# Fitting an antibody to ribosomal protein uL23m

On the large ribosomal subunit protein uL23m from a Nitrospinota bacterium, a helix and a neighbouring strand form a largely hydrophobic surface with charged edges. An antibody Fv covers this patch, mostly with its heavy-chain loops CDR-H2 and CDR-H3.

Target sequence: MLSEGNWVTFRVHPDANKIEVREAIQKIFSVSVLQVNTQIVRGKRRRFGKTMGQSKAWKKAMVRLKEGDKN

Starting antibody: VH: QVQLVQSGAEVKKPGASVKVSCKAFGYNFIDGVIHWVRQAPGQGLEWVGWIYIDIGLANYAQKFQGRVTMTRDTSISTAYMELSRLRSDDTAVYYCAREEIDEKTRGAVDYWGQGTMVTVSS VL: DIQMTQSPSSVSASVGDRVTIACRASQSINKSLNWYQQRPGKAPQLLIYAASNLFSGVPSRFSGSGSGTDFTLTINSLQPEDFATYYCQQGYPMKWTFGGGTKLEIK

All structures and binding outcomes here come from computation, not measurement. Antibody residues are marked VH or VL, unmarked residues belong to the target, and numbering runs sequentially along each chain. Each design builds on the current lead, initially the starting antibody.

## Design 1

VH Gly56 in CDR-H2 grazes Arg11, Val12 and His13. VH Arg106 in CDR-H3 hydrogen-bonds to the backbone of Lys27 and Ile28. Which way does predicted affinity move with VH Gly56Ala + VH Arg106Lys?

Result: Upward, making this the current lead.

The alanine rests against His13, while the lysine keeps the backbone bonds and adds a hydrogen bond to Ser30. Either gain could outweigh the framework contacts lost with Arg11 and His13.

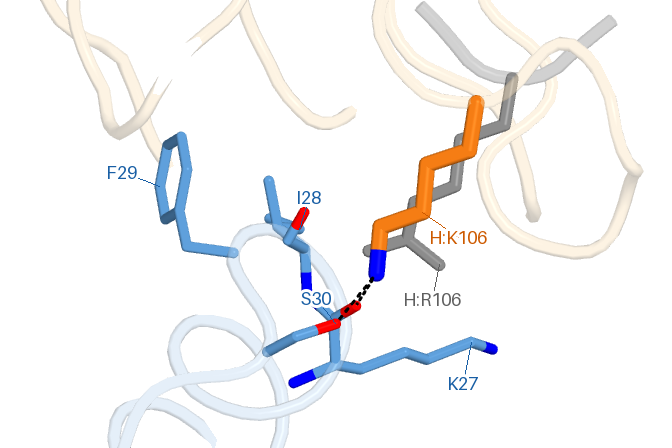
VH Arg106Lys beside Lys27, Ile28 and Ser30, with the old side chain gray, the new one orange and target residues blue. Each close-up shows one of several predicted models, with close polar atoms joined by dashes; the text follows the consensus of the predictions, so the two can differ.

## Design 2

In CDR-H2, VH Tyr52 lies against the helix at Ala24 and Ile28, and VH Asn59 meets the strand at Phe10. How would you describe the impact of VH Tyr52Val + VH Asn59Asp on binding?

Result: Negative, the prediction says.

Aspartate still touches Phe10, but valine misses Ala24, and VH Trp50 loses Ile28. Thinner coverage of the helix may be responsible.

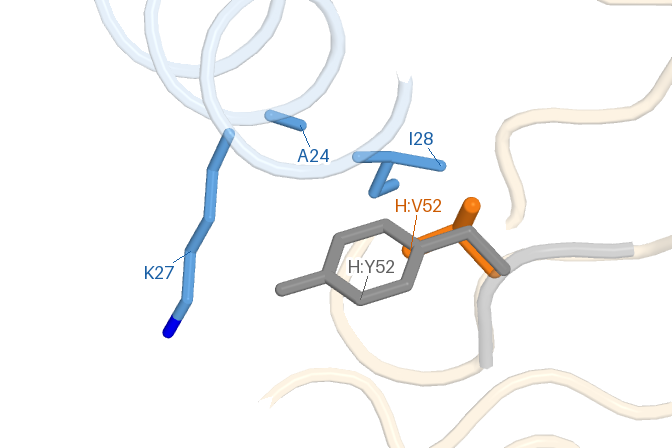
VH Tyr52Val with Ala24, Lys27 and Ile28.

## Design 3

VH Leu57 nestles among Phe10, Val12 and Ile25, and VH Ile101 touches Lys27. Does VH Leu57Trp + VH Ile101Tyr raise predicted binding?

Result: It doesn't; it lowers it sharply.

No reliable binding arrangement emerges. Tryptophan may be too large for the space between strand and helix, though the tyrosine could also contribute.

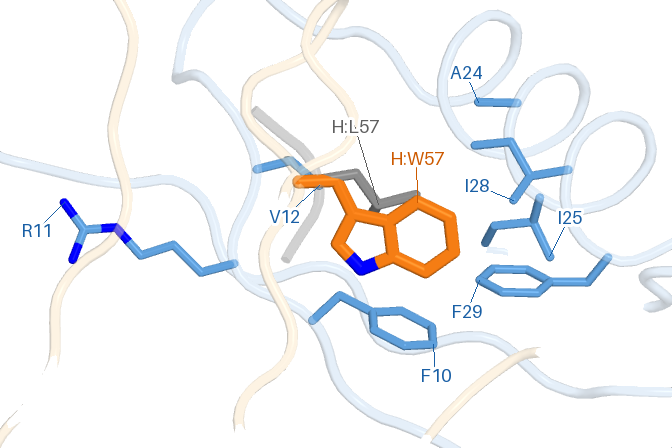
VH Leu57Trp among Phe10, Val12 and Ile25.

## Design 4

VH Ala56 touches His13, while VL Asn30 has no lasting target contact. Would you keep or drop VH Ala56Gly + VL Asn30Ser?

Result: Drop it; predicted binding suffers.

The serine makes no steady contact either, and glycine only brushes the target. Framework contacts with Arg11 and His13 return, but apparently cannot replace the methyl group against His13.

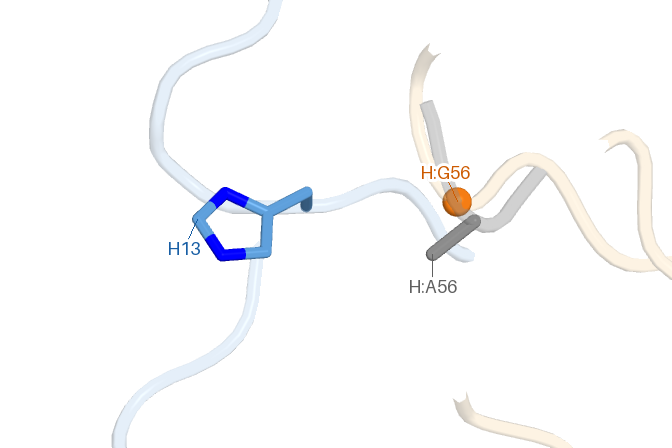
VH Ala56Gly next to His13.

## Design 5

VH Tyr52 covers Ala24 and Ile28, and VH Ala58 shares a backbone hydrogen bond with Arg11. Is modelled binding worse or better with VH Tyr52Trp + VH Ala58Phe?

Result: Much worse.

The antibody cannot be placed with confidence. Added bulk at either position might keep CDR-H2 from lying close to the target.

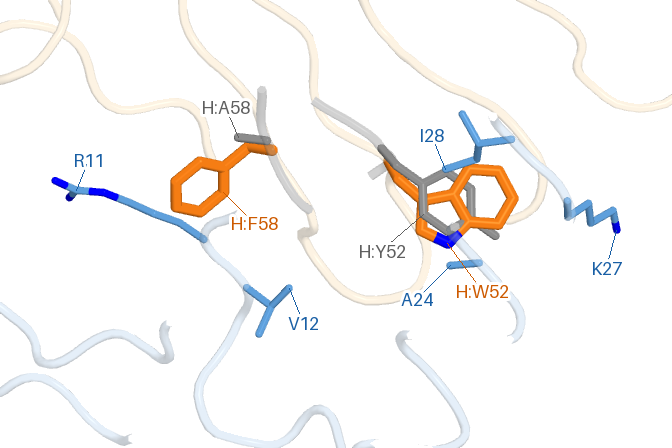
VH Tyr52Trp + VH Ala58Phe with Arg11, Ala24 and Ile28.

## Design 6

In CDR-H3, VH Asp102 forms a salt bridge with Lys27, and VH Gly107 makes no consistent contact. How does VH Asp102Asn + VH Gly107Leu fare against the current lead?

Result: It is predicted to fare better, and both changes carry forward.

Leucine reaches Phe29. Asparagine gives up the salt bridge, but VH Asp31 takes over as Lys27's partner. The antibody thus plausibly gains hydrophobic contact at little electrostatic cost.

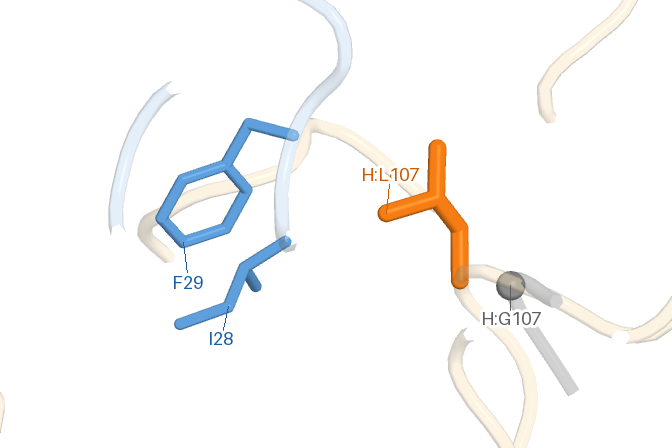
VH Gly107Leu beside Ile28 and Phe29.

## Design 7

VH Tyr52 sits on Ala24 and Ile28, and VH Leu57 on Phe10, Val12 and Ile25. Where does computed affinity go with VH Tyr52Leu + VH Leu57Lys?

Result: Steeply downward.

The complex has no dependable geometry. Burying lysine's charge among hydrophobic residues is probably costly, and losing the aromatic ring may add to that.

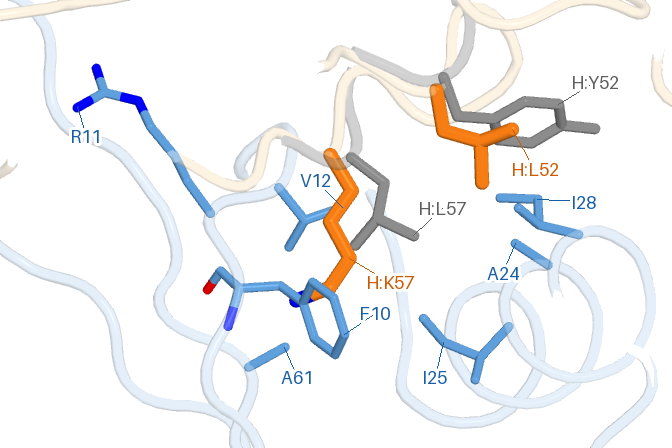
VH Tyr52Leu + VH Leu57Lys overlaid on the earlier pose, with Phe10, Val12, Ile25 and Ile28.

## Design 8

VH Asn59 touches Phe10, and VL Pro93 in CDR-L3 touches Phe29 and Lys70. What is the expected impact of VH Asn59Arg + VL Pro93Leu on binding?

Result: Strongly negative.

The antibody shifts, neither new residue holds a contact, and interactions with Ile25 and Lys27 are lost elsewhere. Arginine's length or the loss of proline's rigidity could be the trigger.

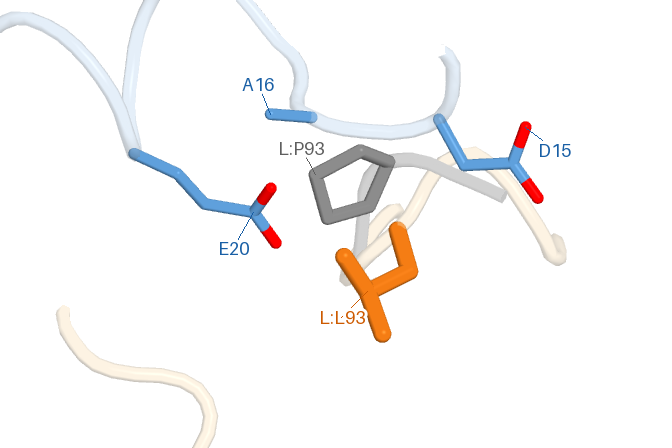
VL Pro93Leu with Asp15, Ala16 and Glu20, the old antibody overlaid on the new pose.

## Design 9

VH Ala56 meets His13, while VL Met94 fits against Val8, Phe10, Phe29 and Leu65. Does VH Ala56Val + VL Met94Phe raise predicted binding?

Result: It does, and this becomes the current lead.

Both residues keep their partners, perhaps filling the space more fully. Elsewhere, VH Val33 now touches Ile28 and VH Tyr52 hydrogen-bonds to Lys27. The credit cannot be assigned to either change alone.

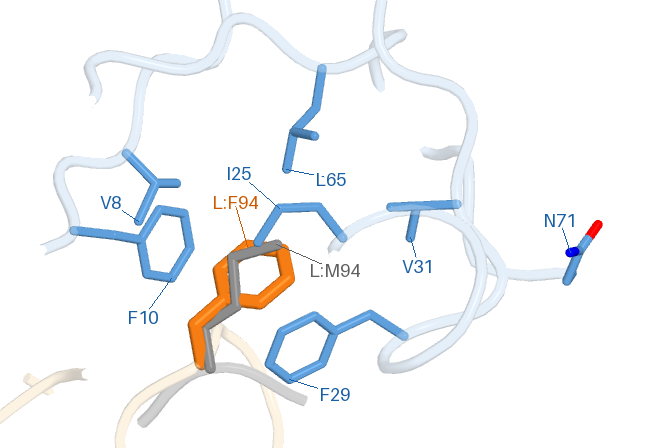
VL Met94Phe among Val8, Phe10, Phe29 and Leu65.

## Design 10

VH Ile55 contacts Val12, Ala16, Glu20 and Val21 and makes a backbone hydrogen bond with His13. VH Asn59 touches Phe10. Is VH Ile55Leu + VH Asn59Val one to keep or drop?

Result: Drop it; modelled binding suffers badly.

Valine retains Phe10. Leucine keeps the backbone bond but packs only against Glu20, suggesting that shape matters here as well as hydrophobicity.

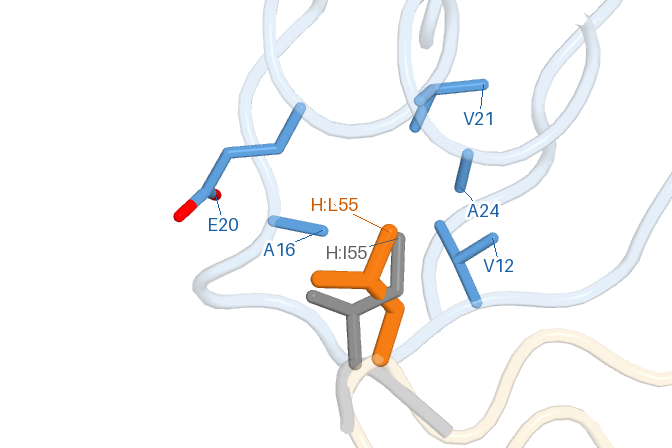
VH Ile55Leu with Val12, Ala16, Glu20 and Val21.

## Design 11

VH Ile55 fills the hollow between Val12 and the helix, and VH Val56 leans on His13. Is binding worse or better with VH Ile55Val + VH Val56Leu?

Result: Far worse, as predicted by the model.

Leucine touches His13 and takes over the backbone bond, but the shorter valine merely skims Ala16, Glu20 and Ala24. An underfilled hollow is a likely cause.

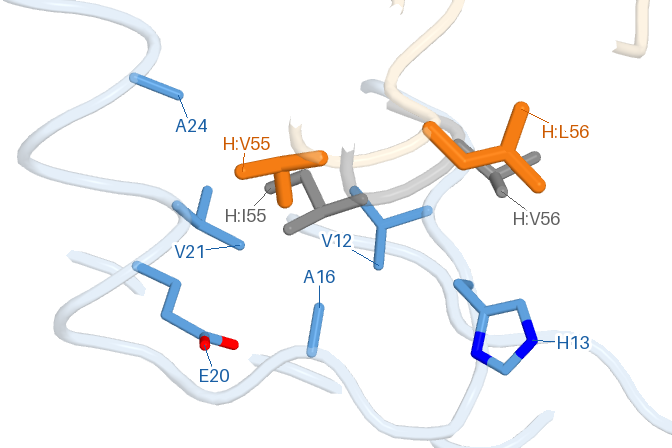
VH Ile55Val + VH Val56Leu with His13, Ala16, Glu20 and Ala24.

## Design 12

VH Glu99 only brushes Ile28, as VL Tyr92 does Asp69. In which direction does predicted affinity move with VH Glu99Asp + VL Tyr92Arg?

Result: Nowhere much; the current lead stays.

Aspartate has no steady contact. Arginine hydrogen-bonds to Asn71, while VH Tyr52 loses its bond to Lys27. These may cancel, or bonds to the target's last residue may be worth little.

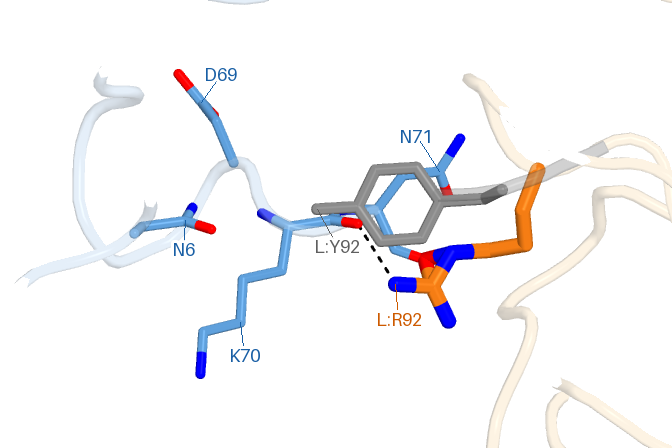
VL Tyr92Arg near Asp69, Lys70 and Asn71.

## Design 13

VH Trp50 presses against Phe10 and Phe29, and VH Ile55 against Val12, Ala16, Glu20 and Val21. How would you describe the computed effect of VH Trp50Tyr + VH Ile55Phe?

Result: Heavily negative.

There is no trustworthy pose to inspect. Phenylalanine may overfill the hollow, or tyrosine may cover the target's rings less well.

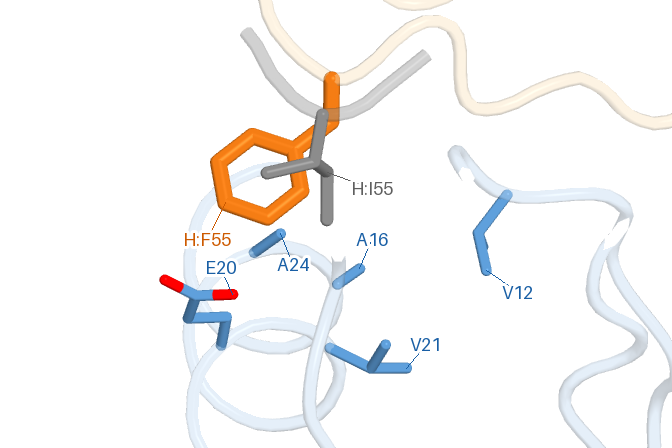
VH Ile55Phe beside Val12, Ala16, Glu20 and Val21.

## Design 14

VH Glu99 grazes Ile28, and VL Ser32 in CDR-L1 has no regular partner. How does VH Glu99Lys + VL Ser32Tyr compare with the current lead?

Result: It fares about equally in the prediction and is not adopted.

Lysine scarcely reaches Ile28, and tyrosine skims Lys70 and Asn71. Both positions seem peripheral, even with a charge reversed.

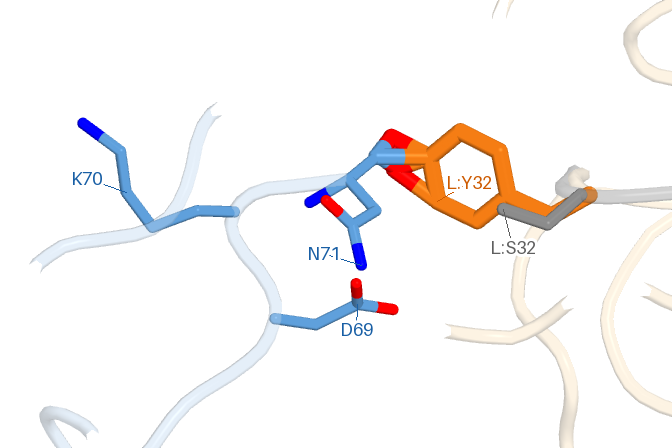
VL Ser32Tyr near Asp69, Lys70 and Asn71.

## Design 15

VH Val56 rests on His13, while VH Asn102 holds no stable contact. Does VH Val56Gly + VH Asn102Asp raise modelled binding?

Result: It doesn't; it lowers it greatly.

Aspartate regains its salt bridge with Lys27, but glycine hardly touches His13, VH Val33 loses Ile28, and VH Tyr52 loses its hydrogen bond. As in design 4, glycine may leave CDR-H2 underpacked or too flexible.

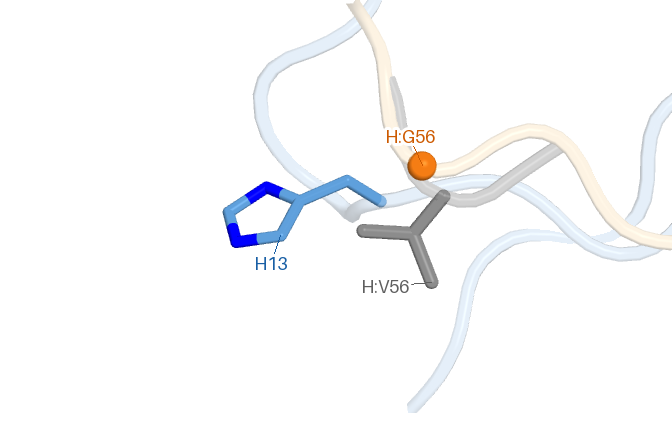
VH Val56Gly next to His13.

## Design 16

In CDR-H1, VH Asp31 pairs with Lys27 and VH Val33 touches Ile28. Would you keep VH Asp31Glu + VH Val33Phe?

Result: Drop it; expected binding falls a long way.

The salt bridge survives, and phenylalanine reaches Ile28 and Phe29. However, VH Tyr52 loses Ala24 and its Lys27 bond, and VH Ile55 loses Ala16. The new ring may push CDR-H2 out of place.

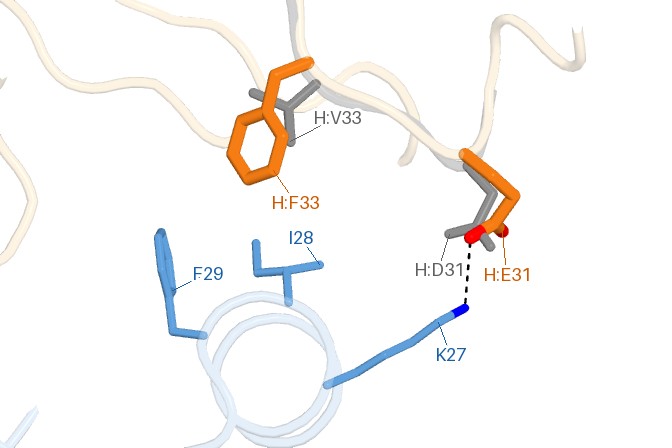
VH Asp31Glu + VH Val33Phe with Lys27, Ile28 and Phe29.

## Design 17

VH Glu99 skims Ile28, and VL Phe94 contacts Val8, Phe10, Phe29 and Leu65. Is predicted binding worse or better with VH Glu99Leu + VL Phe94Ile?

Result: Neither; it is about unchanged, so the current lead stands.

Leucine finds no steady partner. Isoleucine loses Leu65 but keeps the rest, suggesting that this site does not require an aromatic ring.

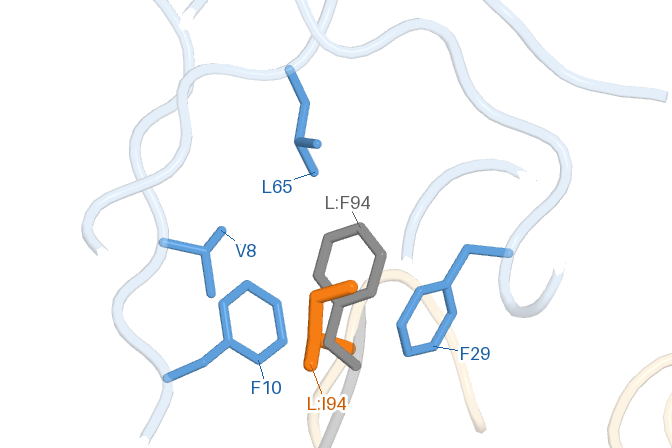
VL Phe94Ile among Val8, Phe10, Phe29 and Leu65.

## Design 18

VH Tyr52 covers Ala24 and Ile28 and hydrogen-bonds to Lys27, while VH Asn59 touches Phe10. How does VH Tyr52Thr + VH Asn59Val fare against the current lead?

Result: It is predicted to fare far worse.

No convincing complex forms in the model. Threonine is probably too short to replace tyrosine, though the valine, also present in design 10, may share the blame.

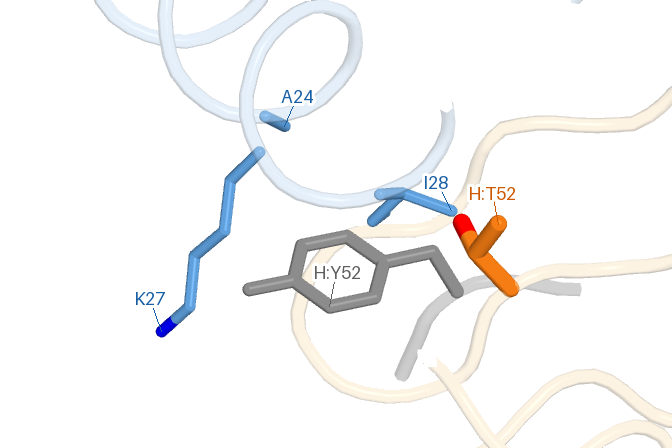
VH Tyr52Thr with Ala24, Lys27 and Ile28.

## What this target wants

The best antibody is design 9, predicted to bind far better than the start. It carries VH Gly56Val + VH Asp102Asn + VH Arg106Lys + VH Gly107Leu + VL Met94Phe.

Final antibody: VH: QVQLVQSGAEVKKPGASVKVSCKAFGYNFIDGVIHWVRQAPGQGLEWVGWIYIDIVLANYAQKFQGRVTMTRDTSISTAYMELSRLRSDDTAVYYCAREEINEKTKLAVDYWGQGTMVTVSS VL: DIQMTQSPSSVSASVGDRVTIACRASQSINKSLNWYQQRPGKAPQLLIYAASNLFSGVPSRFSGSGSGTDFTLTINSLQPEDFATYYCQQGYPFKWTFGGGTKLEIK

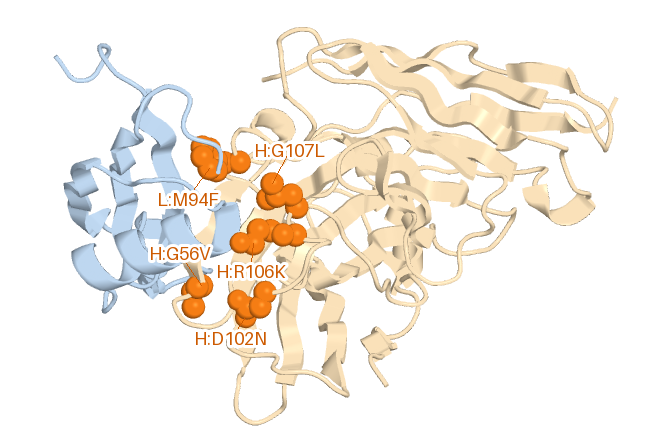
The final complex, with the target pale blue, the antibody pale orange and side chains that differ from the start as orange spheres.

The predictions favor a closely fitted CDR-H2, with backbone hydrogen bonds to Arg11 and His13. VH Ile55 fills the hollow by Val12, VH Leu57 sits between strand and helix, and VH Tyr52 lies along the helix. At VH position 56, a small hydrophobic side chain against His13 is preferred to glycine.

Around Phe10 and Phe29, they favor hydrophobic cover from VH Trp50, VH Leu107 and either phenylalanine or isoleucine at VL position 94. At the polar edge, VH Asp31 pairs with Lys27, and VH Lys106 bonds to Ser30 and the Lys27 backbone. VH position 99 appears tolerant of varied chemistry.

Because the changes come in pairs, these individual preferences remain inferences. Still, the predictions argue against reshaping VH Tyr52 or VH Ile55, putting bulk or charge at VH Leu57, replacing VH Asn59, or crowding CDR-H2 with rings at VH positions 33 and 58.